Mutating a minibinder against a Nudix hydrolase domain-containing protein

The target was a Nudix hydrolase domain-containing protein from Actinomycetes. Its site was a largely helical surface, where a hydrophobic patch lay among glutamates and arginines.

Target sequence: MSGKRSAGLLLYRVTDAGTEVLVGHMGGPFWAGRSRAAWSIPKGEYGPDETPEDAADREFEEEVGHPPPAGHREPLGETRQSGGKTVTVWAVEADFDPALAVPGTFTMEWPRGSGVEREFPELDRLGWFPLEDAVELLVTGQRIFLGRLALFIESREDRP

Starting minibinder, 82 residues: MSAEEILKEVGLRVEKVGDDLVVYQRLPDGKVVRKVYRIKNMSDLEIESLAYEILLLIMKYYKLSAEKQREIVRILIERIKE

Structure prediction before any mutation:
């Protein structure tokens, strides 16, 4: 039985050098100083009263602090993660300046066991990366979405 | 060239072990990285998507023409389906 559901929005752009994607480094002390498998597509959990596509847009705005770009949302489908979680992602061809980001925050006890609540950004840094660089940066469970994006772009360029 | 020779040129060796695809990637510094993918009951779309994910791992180190990229993807798909 599926448990929690998350939805995310993967911005991509096509340059002369290839395709780039916008991803964010996860914030908080667990991820500090770590780069490999520490980046994420902007995403978050949603409830039964919200469509996954709407949730993807909302979570982009919450984590990035800026409305998502307009345009066609291409479904990249869903994948199951450990613990019964499902992640669903849409791709949007757009440009976005990471310097415009105003990251949303979360709170957690830190140091562990201290009783002290600290505030951290959800995504502490945004960046555009070529697909081939992003694949090692993303958390392992999200990497398939880069493969799906690559397949979609290749198929689009072969249109009749 | 054989499929194995083509993959070797880009630092890849690929083996099926039960329900898993084991991918060995030789990096430019000589280090070999091992990655394991569960492939049981994958649909054709899932197989194609995985092949592209693996292709991205090698594109970091090898500049590949579009034709070579498609050739490598085709080989990977065949190995996954075997």
């Amino acid at each position: 039985m599926s448990g929690k559901r998350s939805a995310g929005l993967l911005l991509y752009r096509v340059t002369d050098a290839g395709t780039e994607v916008l991803v964010g480094h996860m914030g908080g002390p667990f991820w500090a100083g770590r780069s490999r498998a520490a980046w994420s597509i902007p995403k978050g959990e949603y409830g039964p009263d919200e469509t996954p596509e709407d949730a993807a847009d909302r979570e982009f705005e919450e984590e990035v602090g800026h409305p998502p770009p307009a345009g066609h949302r291409e479904p990249l489908g869903e994948t199951r993660q450990s613990g019964g979680k499902t992640v669903t992602v849409w791709a949007v061809e757009a440009d976005f300046d990471p310097a415009l980001a105003v990251p949303g925050t979360f709170t957690m006890e830190w140091p562990r066991g201290s009783g002290v609540e600290r505030e951290f950004p959800e995504l502490d840094r945004l960046g555009w990366f070529p697909l081939e660089d992003a694949v090692e940066l993303l958390v392992t469970g999200q990497r398939i979405f880069l493969g799906r994006l690559a397949l979609f772009i290749e198929s689009r360029e072969d249109r009749p | 060239m054989s499929a194995e020779e083509i993959l070797k040129e880009v630092g890849l060796r690929v083996e099926k072990v039960g329900d898993d695809l084991v991918v060995y990637q030789r990096l430019p510094d000589g280090k070999v990285v091992r990655k394991v993918y569960r492939i049981k009951n994958m649909s054709d779309l899932e197989i194609e998507s995985l092949a592209y994910e693996i292709l991205l791992l090698i594109m970091k180190y090898y500049k590949l023409s579009a034709e070579k990229q498609r050739e490598i993807v085709r080989i990977l798909i065949e190995r996954i389906k075997e």

The binder laid its second helix across the site, presenting S49, Y52, E53, L56, L57 and M59 to the target's stretch from L131 to E154. Two salt bridges accompanied it, from K35 on binder strand 3 to target E136, and from R70 on binder helix 3 to target E154. Structures and effects on binding were all computed, and none was measured. Each step mutated the running best, which at first was the starting design.

1. S49E and L56K, both on helix 2, scored far below the starting design. The variant could not be placed reliably on the target. L56 had rested against target L131, E132, V135 and L146, a mostly hydrophobic group where a lysine's charge would probably be costly to bury. Glutamate may also have been too bulky where S49 had met target I144 and R148.

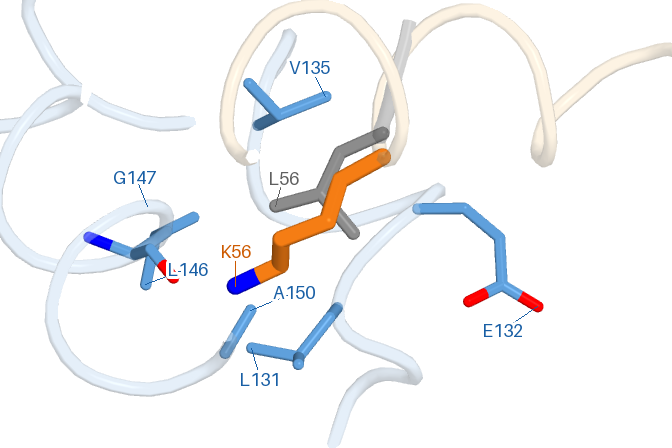
L56K overlaid on the earlier pose, with the old side chain gray, the new one orange, and target residues including L131, V135 and L146 blue. The close-ups each come from a single predicted structure, whose polar contacts are dashed; the description keeps to bonds found in a majority of the models.

2. The helix 2 mutations L50R, Y52G and L57M were expected to reduce affinity sharply. Y52 had covered target G147, A150, L151 and E154, whereas glycine only grazed the first three. M57 lost the leucine's hold on target V135 and E136, and R50 found no stable partner. A few contacts formed elsewhere, but apparently could not make up for the missing packing.

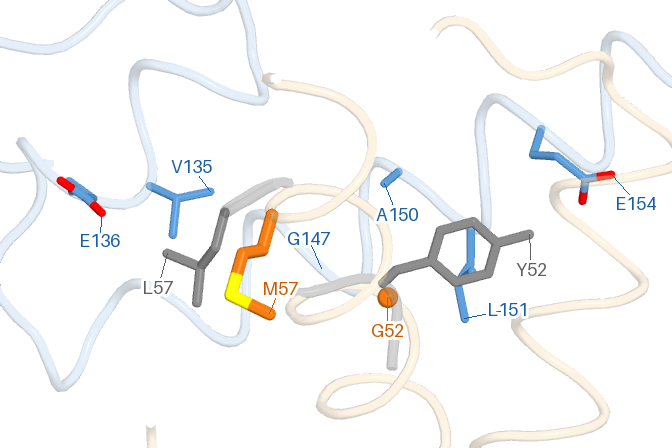
Y52G and L57M beside target V135, E136, G147, A150, L151 and E154.

3. A more conservative set, Y52F, L57M and R70K, scored below the starting design. Phenylalanine kept the tyrosine's neighbours, but methionine retained only target V135, and K70 lost the salt bridge to target E154. The contacts therefore pointed more to positions 57 and 70 than to the missing hydroxyl, although the step did not separate them.

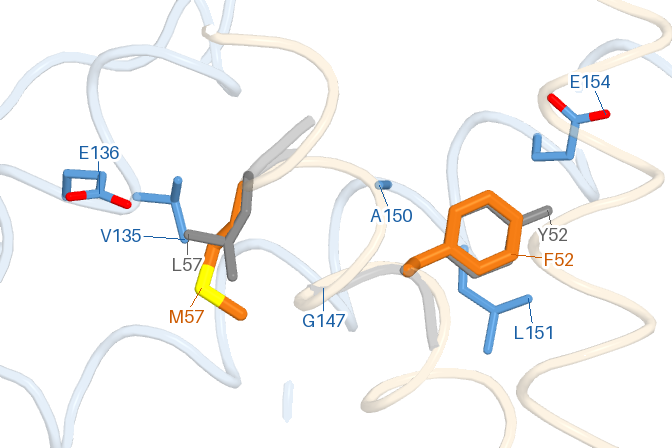
Y52F and L57M with target V135, E136, G147 and L151.

4. Combining S49A, Y52F and L56E gave a variant that scored far below the running best. No dependable model of the complex emerged. I would suspect L56E most, since it would bring a carboxylate into the hydrophobic patch, next to the like charge of target E132.

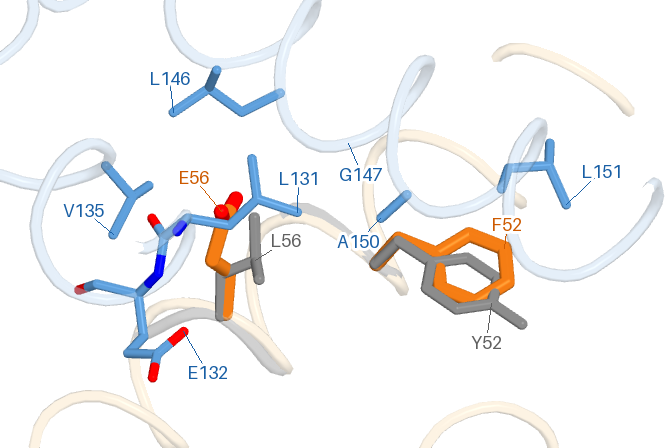
Y52F and L56E superimposed on the earlier pose, near target L131, E132, V135, L146 and L151.

5. E53Y with L57R was expected to reduce affinity. On helix 2, Y53 kept the contact with target R143 and added V135 and I144, while binder S49 lost its contact with I144. R57 formed a salt bridge to target E136 but also came close to R143. That repulsion, and the loss of the leucine against V135, may have outweighed the gains.

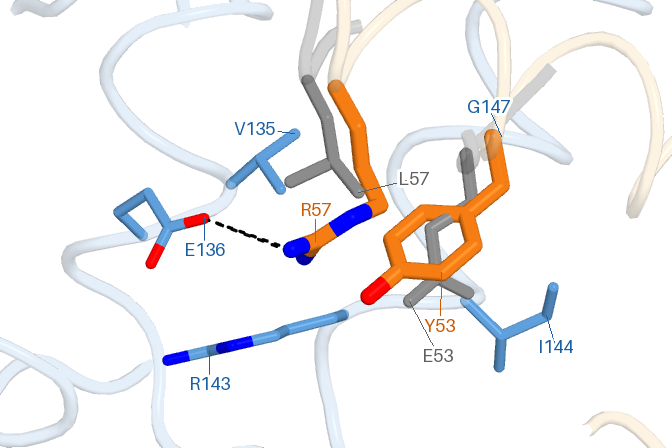
E53Y and L57R among target V135, E136, R143 and I144.

6. E48Q, E53Q and L56D together scored far below the starting design. The binding arrangement was left uncertain. The glutamines removed helix 2 charges near target L151 and R143, while aspartate put a short, charged group in place of the leucine. Every charged replacement of L56 so far had coincided with this uncertainty, suggesting a need for hydrophobic bulk, though none had come alone.

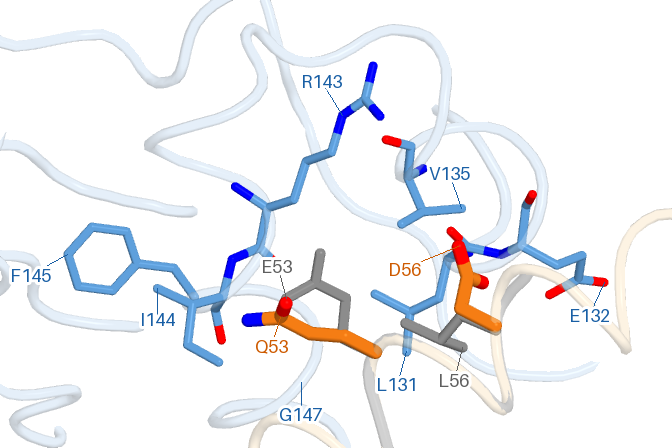
L56D and E53Q laid onto the earlier pose, with target L131, E132, V135 and R143.

7. The pair K35R and M59L was expected to reduce affinity greatly. On strand 3, R35 kept the salt bridge to target E136, with target R143 replacing target R36 as the nearby positive charge. On helix 2, L59 hardly reached target E132, against which the longer methionine had lain. These modest changes did not explain so large a drop.

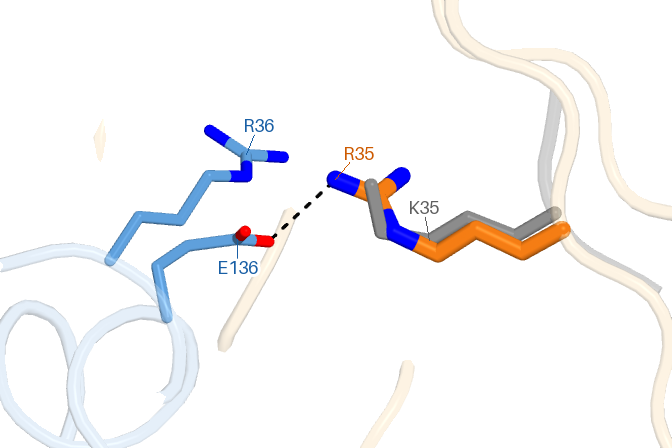
K35R with target R36 and E136.

8. S49G on helix 2 and A66L on helix 3 scored above the starting design, and both were carried forward in the new running best. G49 sat only lightly against target I144, G147 and R148, while binder L45 gained contact with R148. L66 brushed target E154, where alanine had made no lasting contact. Removing the serine side chain may have let the helix settle differently, but neither mutation could be credited individually.

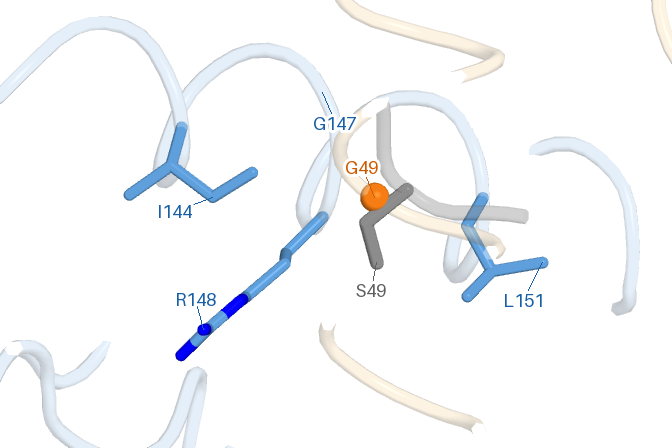
S49G opposite target I144, G147, R148 and L151.

9. With L45F, L57Q and R70Q added, the design scored far below the new running best. There was no trustworthy complex to inspect. L45, on helix 2, had leaned on target R148, L57 had covered target V135 and E136, and R70 had paired with target E154. The glutamines gave up a hydrophobic side chain and a charge, and the phenyl ring may have fitted poorly.

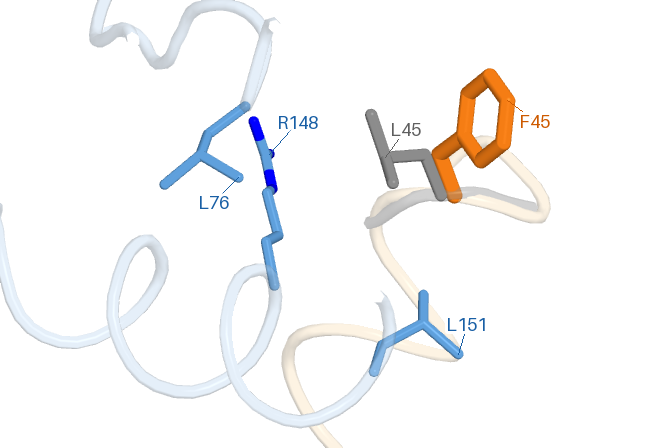
L45F overlaid on the earlier pose, near target L76, R148 and L151.

10. E46F, L66R and R70Q were expected to reduce affinity by a wide margin. F46 on helix 2, like the glutamate before it, only skimmed target I144 and R148. On helix 3, Q70 lost the salt bridge to target E154, while R66 formed bridges to E154 and D158. Binder E53 also lost a hydrogen bond to the backbone of target I144, and binder K31 approached the like charge of target R36. The new ion pairs, including one from binder K60 to target D133, apparently did not compensate.

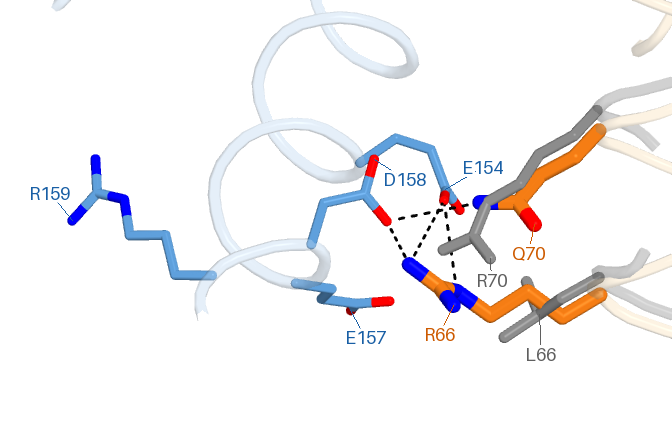
R70Q and L66R with target E154, E157, D158 and R159.

11. L45D, Y52S and E53Y, all on helix 2, scored far below the running best. The binder adopted a different pose, with D45 hydrogen-bonded to target T79 and the backbone of target R80, and Y53 to target E136. Serine, however, made only glancing contacts in place of the broad ones of Y52. As in step 2, losing the ring was a plausible cause.

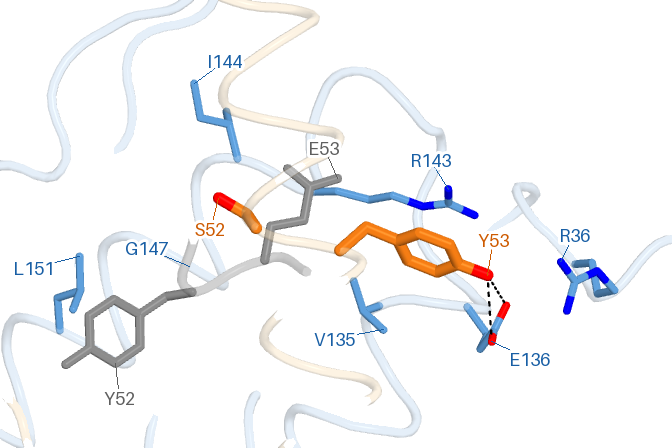
E53Y and Y52S near target V135, E136, R143, I144 and G147.

12. Pairing L45W with R70N was expected to reduce affinity severely. The model settled on no convincing placement. Tryptophan may have been too large for the leucine's place beside target R148, and the short, neutral asparagine could not reproduce the salt bridge to target E154. Like step 9, this changed both positions at once, so their effects remained entangled.

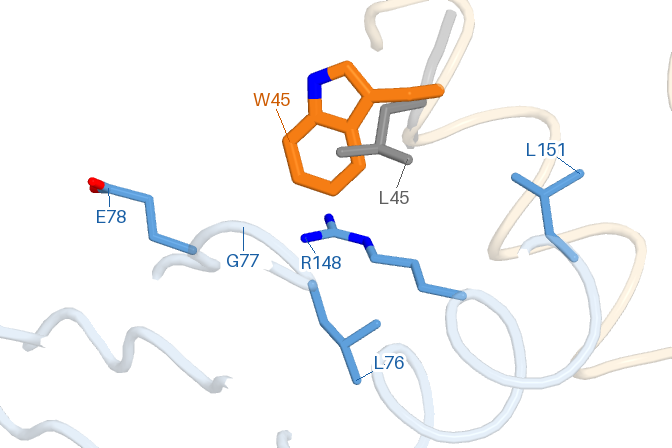
L45W superimposed on the earlier pose, beside target L76, E78, R148 and L151.

13. L56T and L57R scored far below the running best. Again the complex could not be modelled with confidence. These adjacent leucines had together covered target L131, V135, E136 and L146. A smaller polar residue and a charged one probably left that patch without a suitable partner.

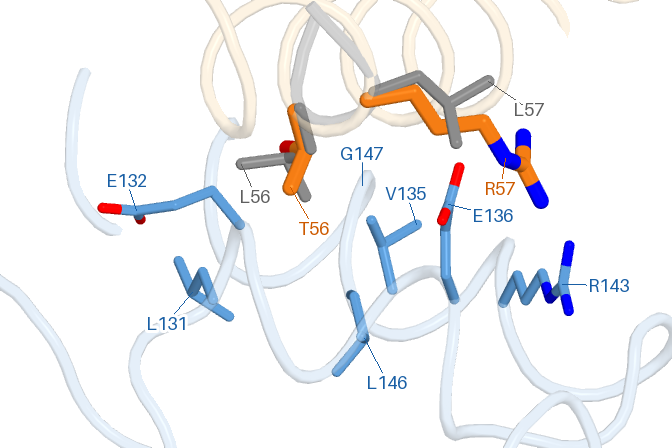
L56T and L57R laid onto the earlier pose, with target L131, V135, E136 and L146.

14. K35R, L45D and M59R were expected to enhance affinity, and all three joined the running best. The pose shifted. Where L45 had met target R148, D45 hydrogen-bonded to T79 and the R80 backbone on a target strand. R59 formed salt bridges to target E132 and E154, where methionine had scarcely reached E132, and R35 made only marginal contact with target E136. Binder E48 now paired with target R148, and Y52 exchanged target A150 and E154 for I144. Polar anchors toward both ends of helix 2 may explain the gain, but K35R and L45D had each appeared in a much poorer variant, so context seemed to matter.

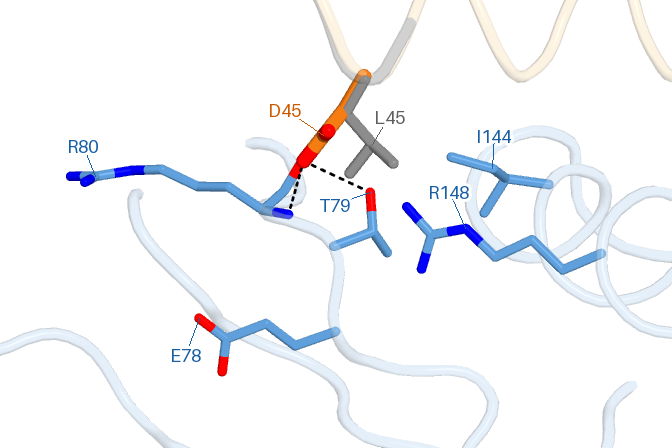
L45D with target E78, T79, R80 and R148, the old binder overlaid on the new pose.

15. R59Y and Q69K scored below that design and were not kept. Y59 still lay against target E132 but could form neither of the arginine's salt bridges. On helix 3, K69 paired with target E154, replacing the glutamine's packing against L151 and E154. The pose shifted, D45 lost its hold on the target strand, and binder R35 approached target R36 and R143. This suggested that the two anchors were coupled.

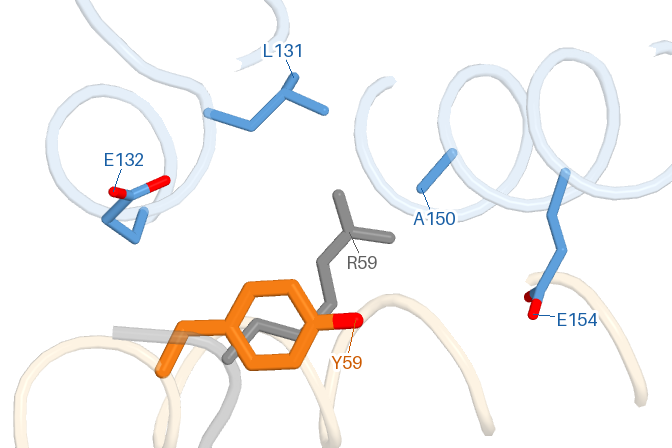
R59Y beside target L131, E132, A150 and E154.

The best design overall came from step 14 and carried K35R, L45D, S49G, M59R and A66L. It scored far above the start, and its interface was predicted with confidence.

Final sequence: MSAEEILKEVGLRVEKVGDDLVVYQRLPDGKVVRRVYRIKNMSDDEIEGLAYEILLLIRKYYKLSLEKQREIVRILIERIKE

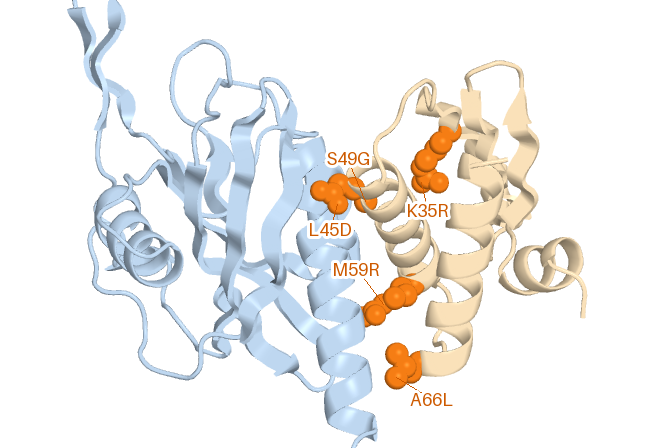
The whole final complex, with the target pale blue, the binder pale orange, and side chains that differ from the start as orange spheres.

For this target, the predictions favored a binder helix with a hydrophobic middle: L56 and L57 over the target's V135 patch, and an aromatic ring at 52 across target G147 and L151. Around it they favored matched polar groups, with D45 at the target strand, E48 and E53 facing target R148 and R143, and R59 and K60 facing the acidic E132, D133, E136 and E154. A minimal residue at 49 suited this arrangement, and L66 and Q69 added packing around target E154. Since mutations always came in groups, these preferences remained inferences. The changes to avoid appeared to be polar or charged residues at 56 and 57, loss of the ring at 52, bulky aromatics at 45, uncharged replacements at 59 and, at least in the earlier pose, substitution of R70.